# Variants of a helical minibinder against a HIT domain-containing protein

The target was a HIT domain-containing protein, a member of the histidine triad family.

Target sequence, which may cover only one domain: MSNLEAMSPDPSQTGDFASNSPAGRPVDPPPAPAAPEPAAIASGAAANDTIFGRILRGEIPCDAVYADDLCLAFRDVNPQAPVHLLVIPREALANLGDAGGQHRELLGHLLLVAAKVARQEGLEGWRTVINSGAEAGQTVFHLHVHVIGGRPLAWPPG

Starting minibinder, 92 residues: PSLEELLKAALKYAVDKYEDLEEILYAFMYYTRKIFKADPDVTKENREFANREFTILDEKVKVLPKEELIKAIEEVILLLVENYEEVKRRRQ

Predicted structure:
Amino acid sequence: MSNLEAMSPDPSQTGDFASNSPAGRPVDPPPAPAAPEPAAIASGAAANDTIFGRILRGEIPCDAVYADDLCLAFRDVNPQAPVHLLVIPREALANLGDAGGQHRELLGHLLLVAAKVARQEGLEGWRTVINSGAEAGQTVFHLHVHVIGGRPLAWPPG
Amino acid sequence: PSLEELLKAALKYAVDKYEDLEEILYAFMYYTRKIFKADPDVTKENREFANREFTILDEKVKVLPKEELIKAIEEVILLLVENYEEVKRRRQ
């Protein structure tokens, strides 16, 4: 049973997200305080003080490409490839090492969303990366799935 | 307003709103992306230049005190503006 079927969506959040990828809309004013991205982004309280926790609470804006009751996907502000997205759970897990058996459905969902958003970007090939721990280059301790594509990707990784 | 004025305003807003240096840098980079998206004269070359400069800033935010980080961002603003104007001149 997917946790998504058991969760009630936040009705104040759901309607705005579908309309909030306005490609090509001109923005002329000086940078005003950005309102948080669409209200569907700021759903529930992440318990941690990381930048991703702040984004999930709507305290810091992001360029969201997908949102549901379990996760958020958004563009990395410092992309390492023509397409670089992050898929994050709303639940505060530091990295994959903190996940247990109860997270099986969540982790599977994150990977399915990663593939979904990669295809939405027009990618026929992409790399999915989860860095766990500082030795692997993790600097934000809220689990995040990188989706990287839009150029040839070298092997070995790293 | 000029690209320079917009980018300086983005920095001022980020500094005024956030206390944590990583959050200040993140907000500045986020608003730079929005400013670039709204300007039809910003090219792929300009965005790639910004990506490289932002990667350098992301390493610096880990080790610099606030005033030095702000100065580094101000220097990047000038580089972004120079790159923007240079690319624009080449396309004329």

The site on the target combined a short helix bearing Ile51, Arg54 and Ile55, the following loop from Glu59 to Asp63, and another loop from Val77 to Gln80. All structures and binding effects described here were predicted by computation, and none was measured.

In the starting model, binder Tyr18, in the loop before helix 2, lay against target Glu59 and Ile60. The binder's helix 2 presented Glu23, Tyr26, Met29, Tyr30 and Arg33 to a largely nonpolar surface stretching from target Ile51 to Val77. On helix 3, binder Asn51 and Thr55 met target Pro79 and Asn78, respectively. Each variant was built on and compared with the reference, meaning the best design up to that point.

## Around target Ile60 and Pro61

Y31R, on helix 2, was predicted to be strongly deleterious. Binder Tyr31 had only grazed target Pro61, yet with arginine there the binder could not be placed reliably. So light a contact did not explain the size of the loss. The ring may have supported the binder's own helical packing, a job poorly suited to a flexible, charged side chain.

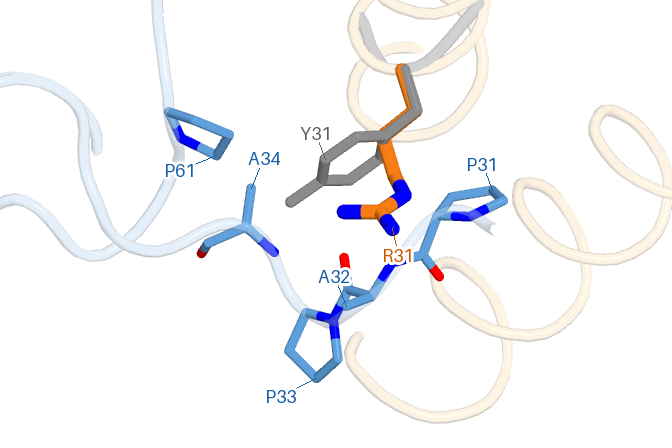
Y31R is overlaid on the earlier pose, with the old side chain in gray, the new one in orange and target residues, including Pro31 to Ala34 and Pro61, in blue. Only one of the repeated predictions is pictured each time, with dashes for its possible hydrogen bonds; the discussion ignores those that don't recur across predictions.

With Y18Q, in the loop before helix 2, the modelled interaction became much weaker. Binder Tyr18 had hydrogen-bonded to the backbone of target Glu59 while resting on Ile60, and the variant gave no trustworthy complex. Glutamine can form hydrogen bonds but has no broad, flat face to lay on an isoleucine, so the ring probably mattered.

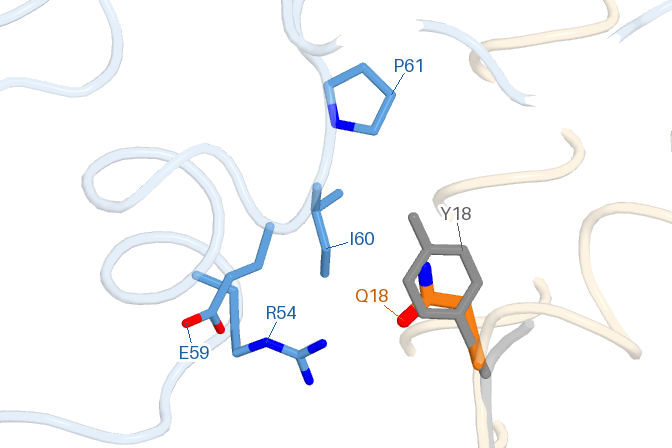
Y18Q is overlaid on the earlier pose beside target Arg54, Glu59, Ile60 and Pro61.

Y18V/N51F changed the same loop together with helix 3 and was predicted to be highly deleterious. No dependable binding geometry emerged. Valine could not supply the tyrosine's hydroxyl or reach, while phenylalanine put a bulky ring where binder Asn51 had met target Pro79. The loss of Tyr18 may have been enough, as Y18Q suggested, but the replacements were not separated. The starting design remained the reference.

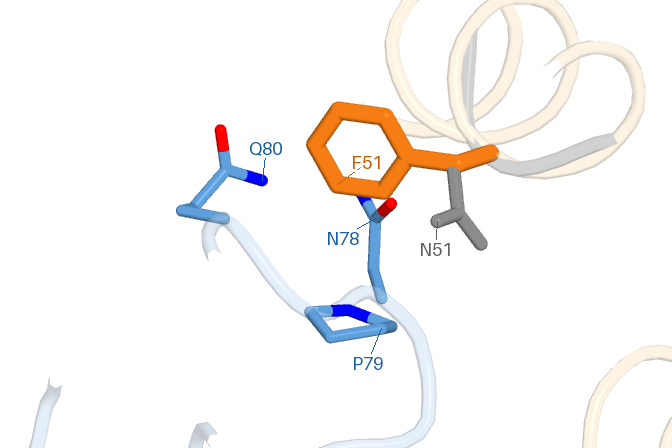
N51F is overlaid on the earlier pose near target Asn78, Pro79 and Gln80.

A27V, in the middle of helix 2, made the modelled interaction much stronger. Binder Ala27 had made no lasting contact, whereas valine brushed target Ile60 and Pro61. The binder also shifted, bringing its Ala9 against target Pro29 and its Tyr13 against target Ala32. The direct contact was small for such a gain, so the extra methyl groups may have worked by filling space and reseating the helix. This variant became the reference.

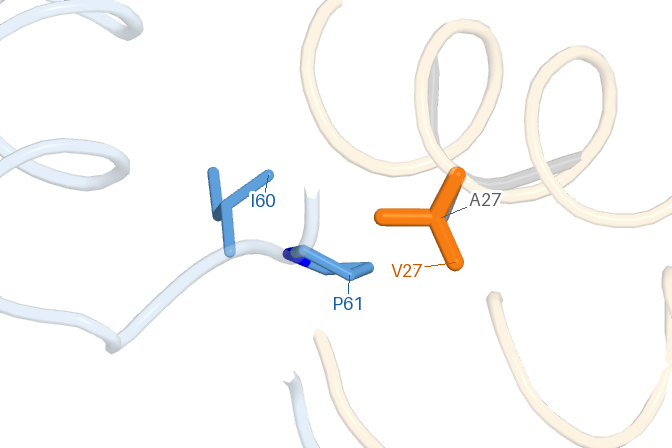
A27V appears with target Ile60 and Pro61, the old binder overlaid on the new pose.

L6V/V27M, on helices 1 and 2, was predicted to be deleterious. Shortening binder Leu6 removed its contact with target Pro29, while the new methionine settled on target Pro61. The binder moved, its Ala9 and Tyr13 left the target, and its Tyr18 lost the hydrogen bond to target Glu59. Methionine may have been too long for the space, or the leucine may have been missed. Leu6 and Val27 were kept.

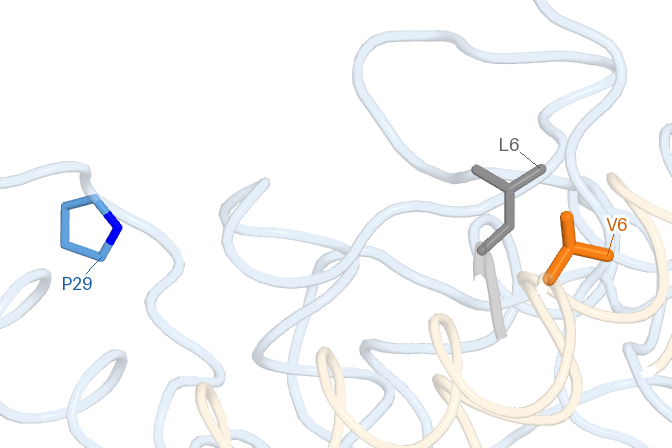
L6V is shown beside target Pro29.

## The flanks of the site and the target's Val77 loop

For E22D/D58N, on helices 2 and 3, the prediction was beneficial. Binder Glu22 had lacked a steady partner, and aspartate just reached target Ile51. Binder position 58 hydrogen-bonded to target Asn78 both before and after, although an amide can donate as well as accept and may be the more adaptable partner.

In the adjusted pose, target Asn78 gained a hydrogen bond with the backbone of binder Asn51 and contact with binder Phe54. Binder Arg33 traded its hydrogen bond to target Val77 for packing, and the contacts of binder Ala9 and Tyr13 disappeared. Neither replacement could be credited alone, and both entered the reference.

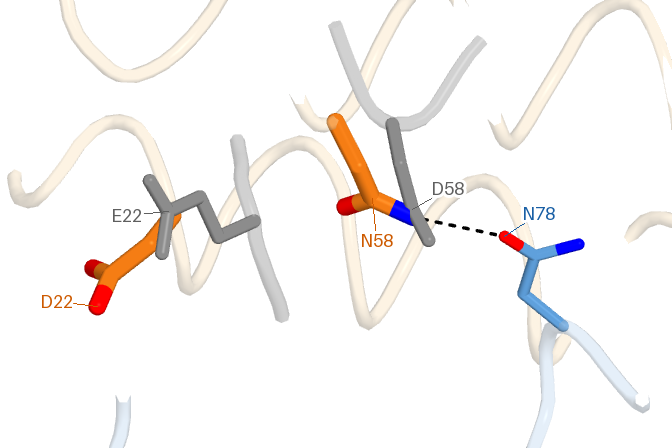
E22D and D58N are shown with target Asn78.

K44E, near the start of helix 3, was predicted to be neutral. The pose shifted, but neither lysine nor glutamate held a contact with the target, which probably explained why reversing the charge mattered so little. The replacement was not retained.

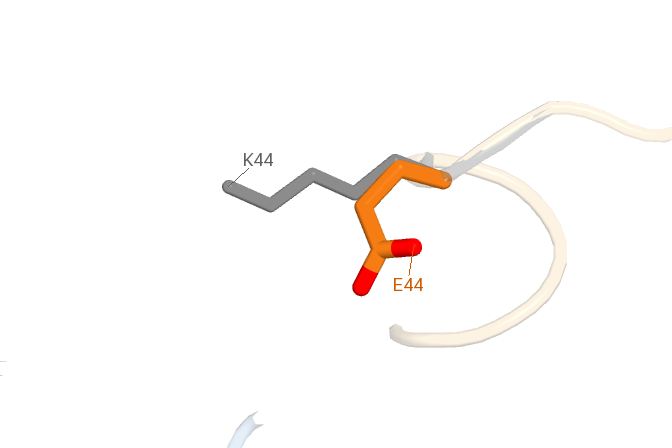
K44E is shown with the old binder overlaid on the new pose and no target residue near enough to draw.

R33E/F36D, toward the end of helix 2, left the modelled interaction about as strong as before. Binder Arg33 had lain against target Val77 and Pro79, whereas glutamate sat near the like charge of target Asp63. Binder position 36 engaged nothing in either form. Lost packing and repulsion would ordinarily be costly, but the binder adopted a different pose, and these contacts did not explain the tolerance. The reference was unchanged.

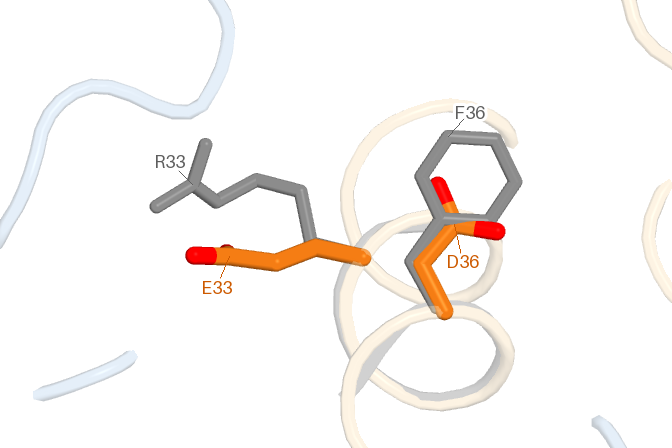
R33E/F36D is shown with the old binder overlaid on the new pose and no target residue in drawing range.

K37A, farther along helix 2, was also computed to be neutral. Neither side chain made a persistent target contact, so despite some movement of the binder, trimming the lysine apparently removed nothing important.

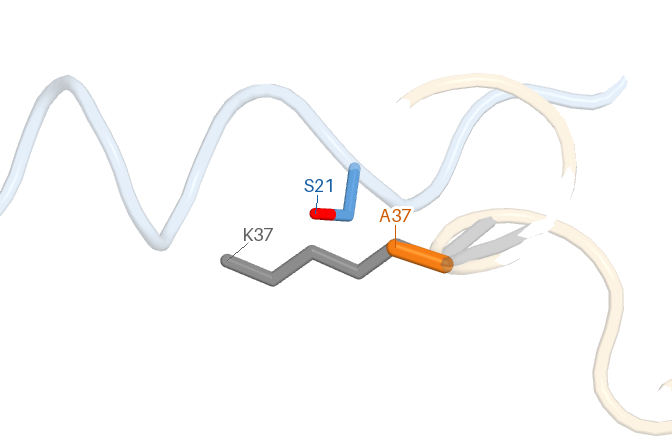
K37A appears near target Ser21, with the old binder overlaid on the new pose.

The pair K37S/K44E made no appreciable difference to predicted binding. Both positions stayed without steady partners, although a shift brought binder Tyr30 against target Asp63. Positive charge at these outlying positions seemed dispensable.

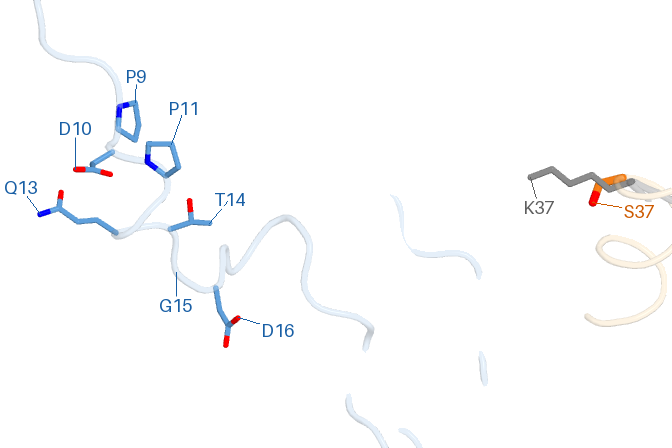
K37S is shown with target residues Pro9 to Pro11 and Gln13 to Asp16.

With K44F, the prediction was again neutral. The binder moved, but phenylalanine found no more of a foothold on the target than lysine had. A hydrophobic ring generally helps an interface only when it has a surface to cover.

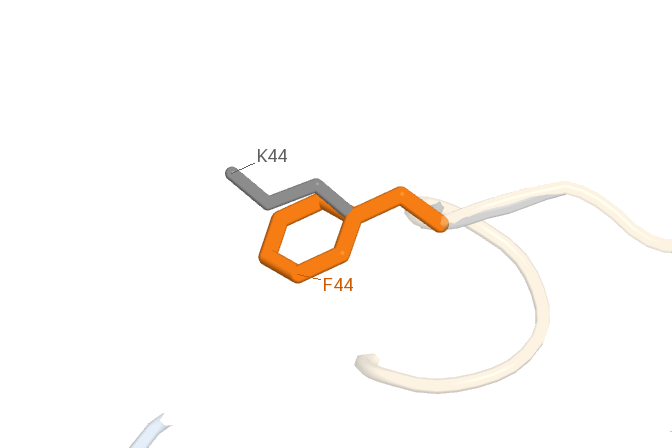
K44F is shown with the old binder overlaid on the new pose and no target residue close enough to include.

M29K/R47A, on helices 2 and 3, left the modelled affinity essentially unchanged. Lysine lay against target Val77 as methionine had, plausibly through its long hydrocarbon stem, and binder position 47 had no stable contact either way. Binder Thr55 lost its hydrogen bonding to target Asn78, while binder Asn51 gained a bond to the backbone of target Pro79, perhaps in compensation. None of these neutral variants was carried forward.

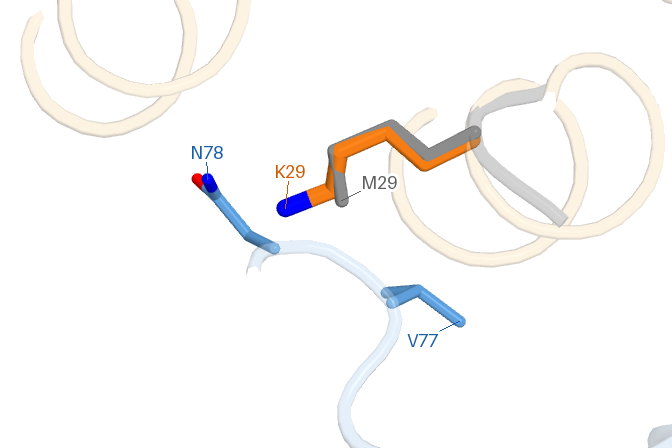
M29K is shown beside target Val77 and Asn78.

## Along binder helix 2, from target Arg54 to Val77

E23N, early in helix 2, was predicted to be strongly deleterious. Binder Glu23 had formed a salt bridge with target Arg54 and nestled among Ile51, Arg54 and Ile60. The shorter, uncharged asparagine kept only the Ile60 contact. As the pose shifted, the backbones of binder Asn51 and Thr55 lost their bonds to target Asn78. New contacts from binder Val27 to target Ile60 and from binder Arg33 to the target's Val77 backbone did not make up the difference. Glutamate's charge and length probably both contributed.

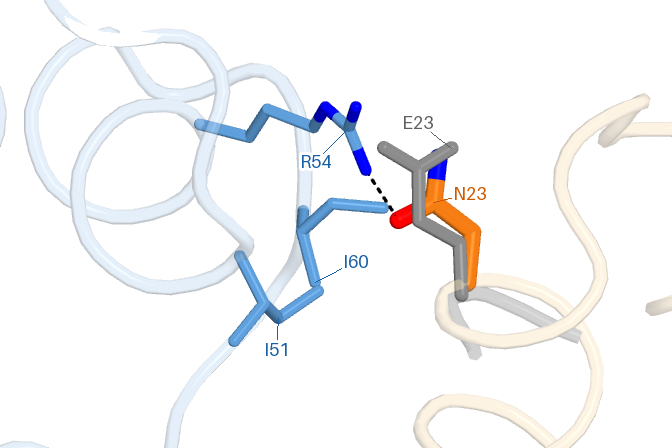
E23N appears with target Ile51, Arg54 and Ile60, the old binder overlaid on the new pose.

K37H came out neutral in the prediction and was not kept. The pose shifted, but histidine, like alanine and serine before it, formed no lasting contact from this end of helix 2.

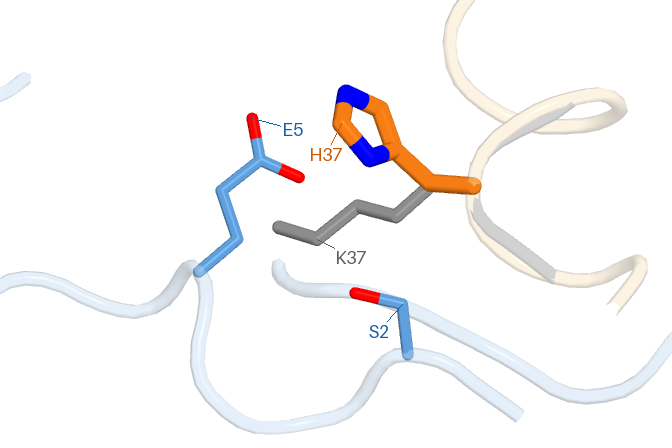
K37H appears near target Ser2 and Glu5, with the old binder overlaid on the new pose.

E23N/T43I, which included a replacement in the loop before helix 3, weakened the modelled interaction. Binder Asn23 again touched only target Ile60, and the salt bridge and the binder's backbone bonds to target Asn78 were again lost. Binder Arg33 also left target Pro79. The penalty was smaller than for E23N alone, but binder position 43 had no steady contact in either form, leaving that difference unexplained.

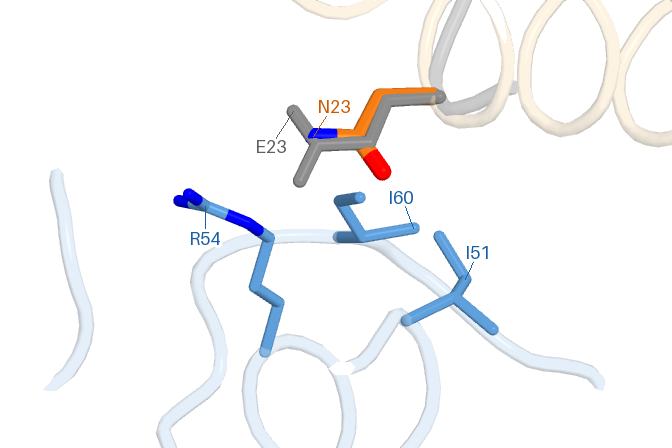
E23N from this pair is shown with target Ile51, Arg54 and Ile60, the old binder overlaid on the new pose.

K37R/N51Q, on helices 2 and 3, was predicted to be deleterious. Binder Arg37 formed a new salt bridge with target Asp63, which binder Tyr30 also reached. However, binder Gln51 merely rested on target Asn78, where asparagine had bonded to it through its own backbone and packed against target Pro79. Binder Phe54 and the backbone of binder Thr55 also let go of Asn78. Disruption along helix 3 may have outweighed the salt bridge, though neither replacement was tested alone. The reference stood.

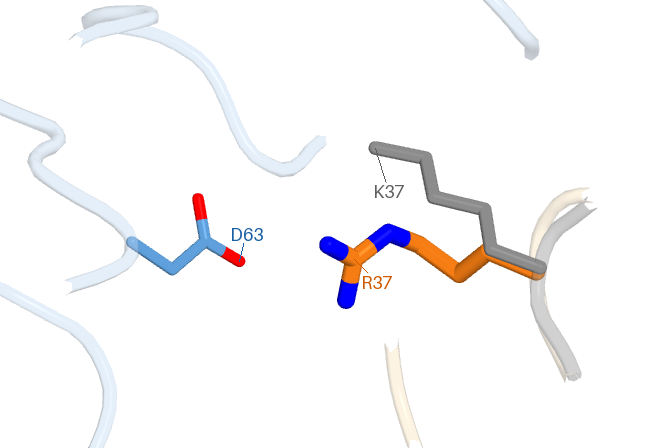
K37R appears with target Asp63, the old binder overlaid on the new pose.

With R33N, on helix 2, the modelled interaction became stronger. Binder Arg33 had leaned on target Val77 and Pro79, whereas asparagine, in a shifted pose, hydrogen-bonded to the Val77 backbone. Arginine had made such a bond in some earlier models, but a short amide may do so at a lower cost in flexibility. The glutamate tried earlier had no side-chain donor to offer. R33N joined the reference.

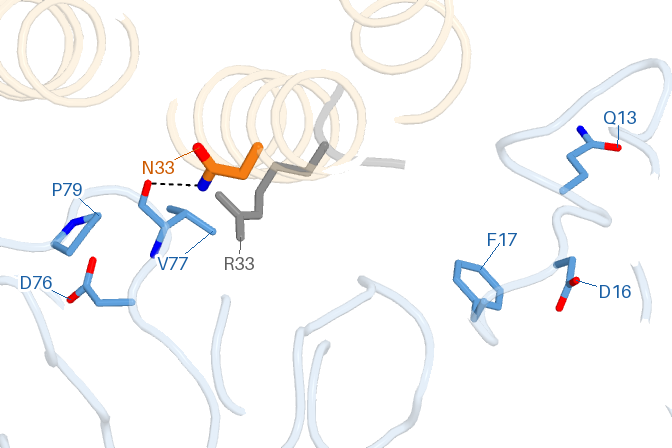
R33N is shown among target Gln13, Asp16, Phe17, Asp76, Val77 and Pro79.

M29D, one helical turn away, was computed to be deleterious and was dropped. Aspartate still touched target Val77, but binder Phe54 and Asn58 lost their hold on target Asn78, even as binder Asn51 gained a bond to the backbone of target Pro79. Since lysine had been tolerated here alongside R47A, the likely problem was a short side chain holding negative charge close to a nonpolar surface.

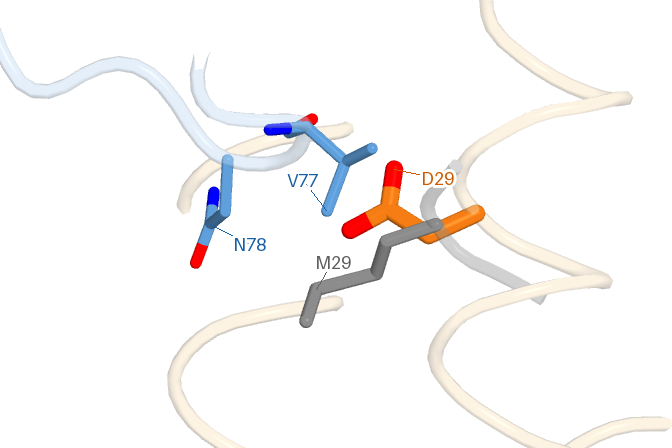
M29D is shown beside target Val77 and Asn78.

## The interface as a whole

The best design carried E22D/A27V/R33N/D58N. It was predicted to bind much more strongly than the starting design, and its interface was modelled with confidence.

Final sequence: PSLEELLKAALKYAVDKYEDLDEILYVFMYYTNKIFKADPDVTKENREFANREFTILNEKVKVLPKEELIKAIEEVILLLVENYEEVKRRRQ

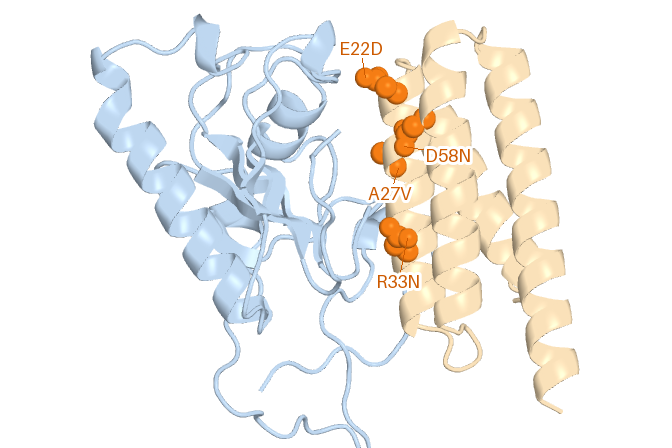
The final complex is shown with the target in pale blue, the binder in pale orange and the side chains changed by E22D/A27V/R33N/D58N as orange spheres.

The predictions favored aromatic cover for the target's nonpolar surface, combined with hydrogen bonds to its exposed loop backbone. Binder Tyr18 lay on target Arg54 and Ile60 and bonded to Glu59, while binder Tyr31 rested on target Pro61. Binder Tyr26 covered target Ile51, Ile55, Ile60 and Val77 and bonded to Pro61, and binder Tyr30 met target Pro61, Cys62 and Val77. These last two tyrosines were never replaced, so their importance was inferred from contacts alone. Nearby, the models preferred glutamate at binder position 23 to pair with target Arg54, and a compact valine at binder position 27.

At the target's Val77 loop, they favored a long side chain with a nonpolar stem at binder position 29 and asparagine at 33. Binder Asn51, Phe54, Thr55 and Asn58 surrounded target Asn78, with Asn58 favored only as tested, together with Asp22. Binder positions 37 and 44 accepted varied side chains without predicted gain.

The predictions argued against replacing binder Tyr18 or Tyr31, shortening and neutralizing Glu23, or placing aspartate at 29. On the less certain evidence of paired replacements, they also disfavored enlarging binder Val27 or Asn51.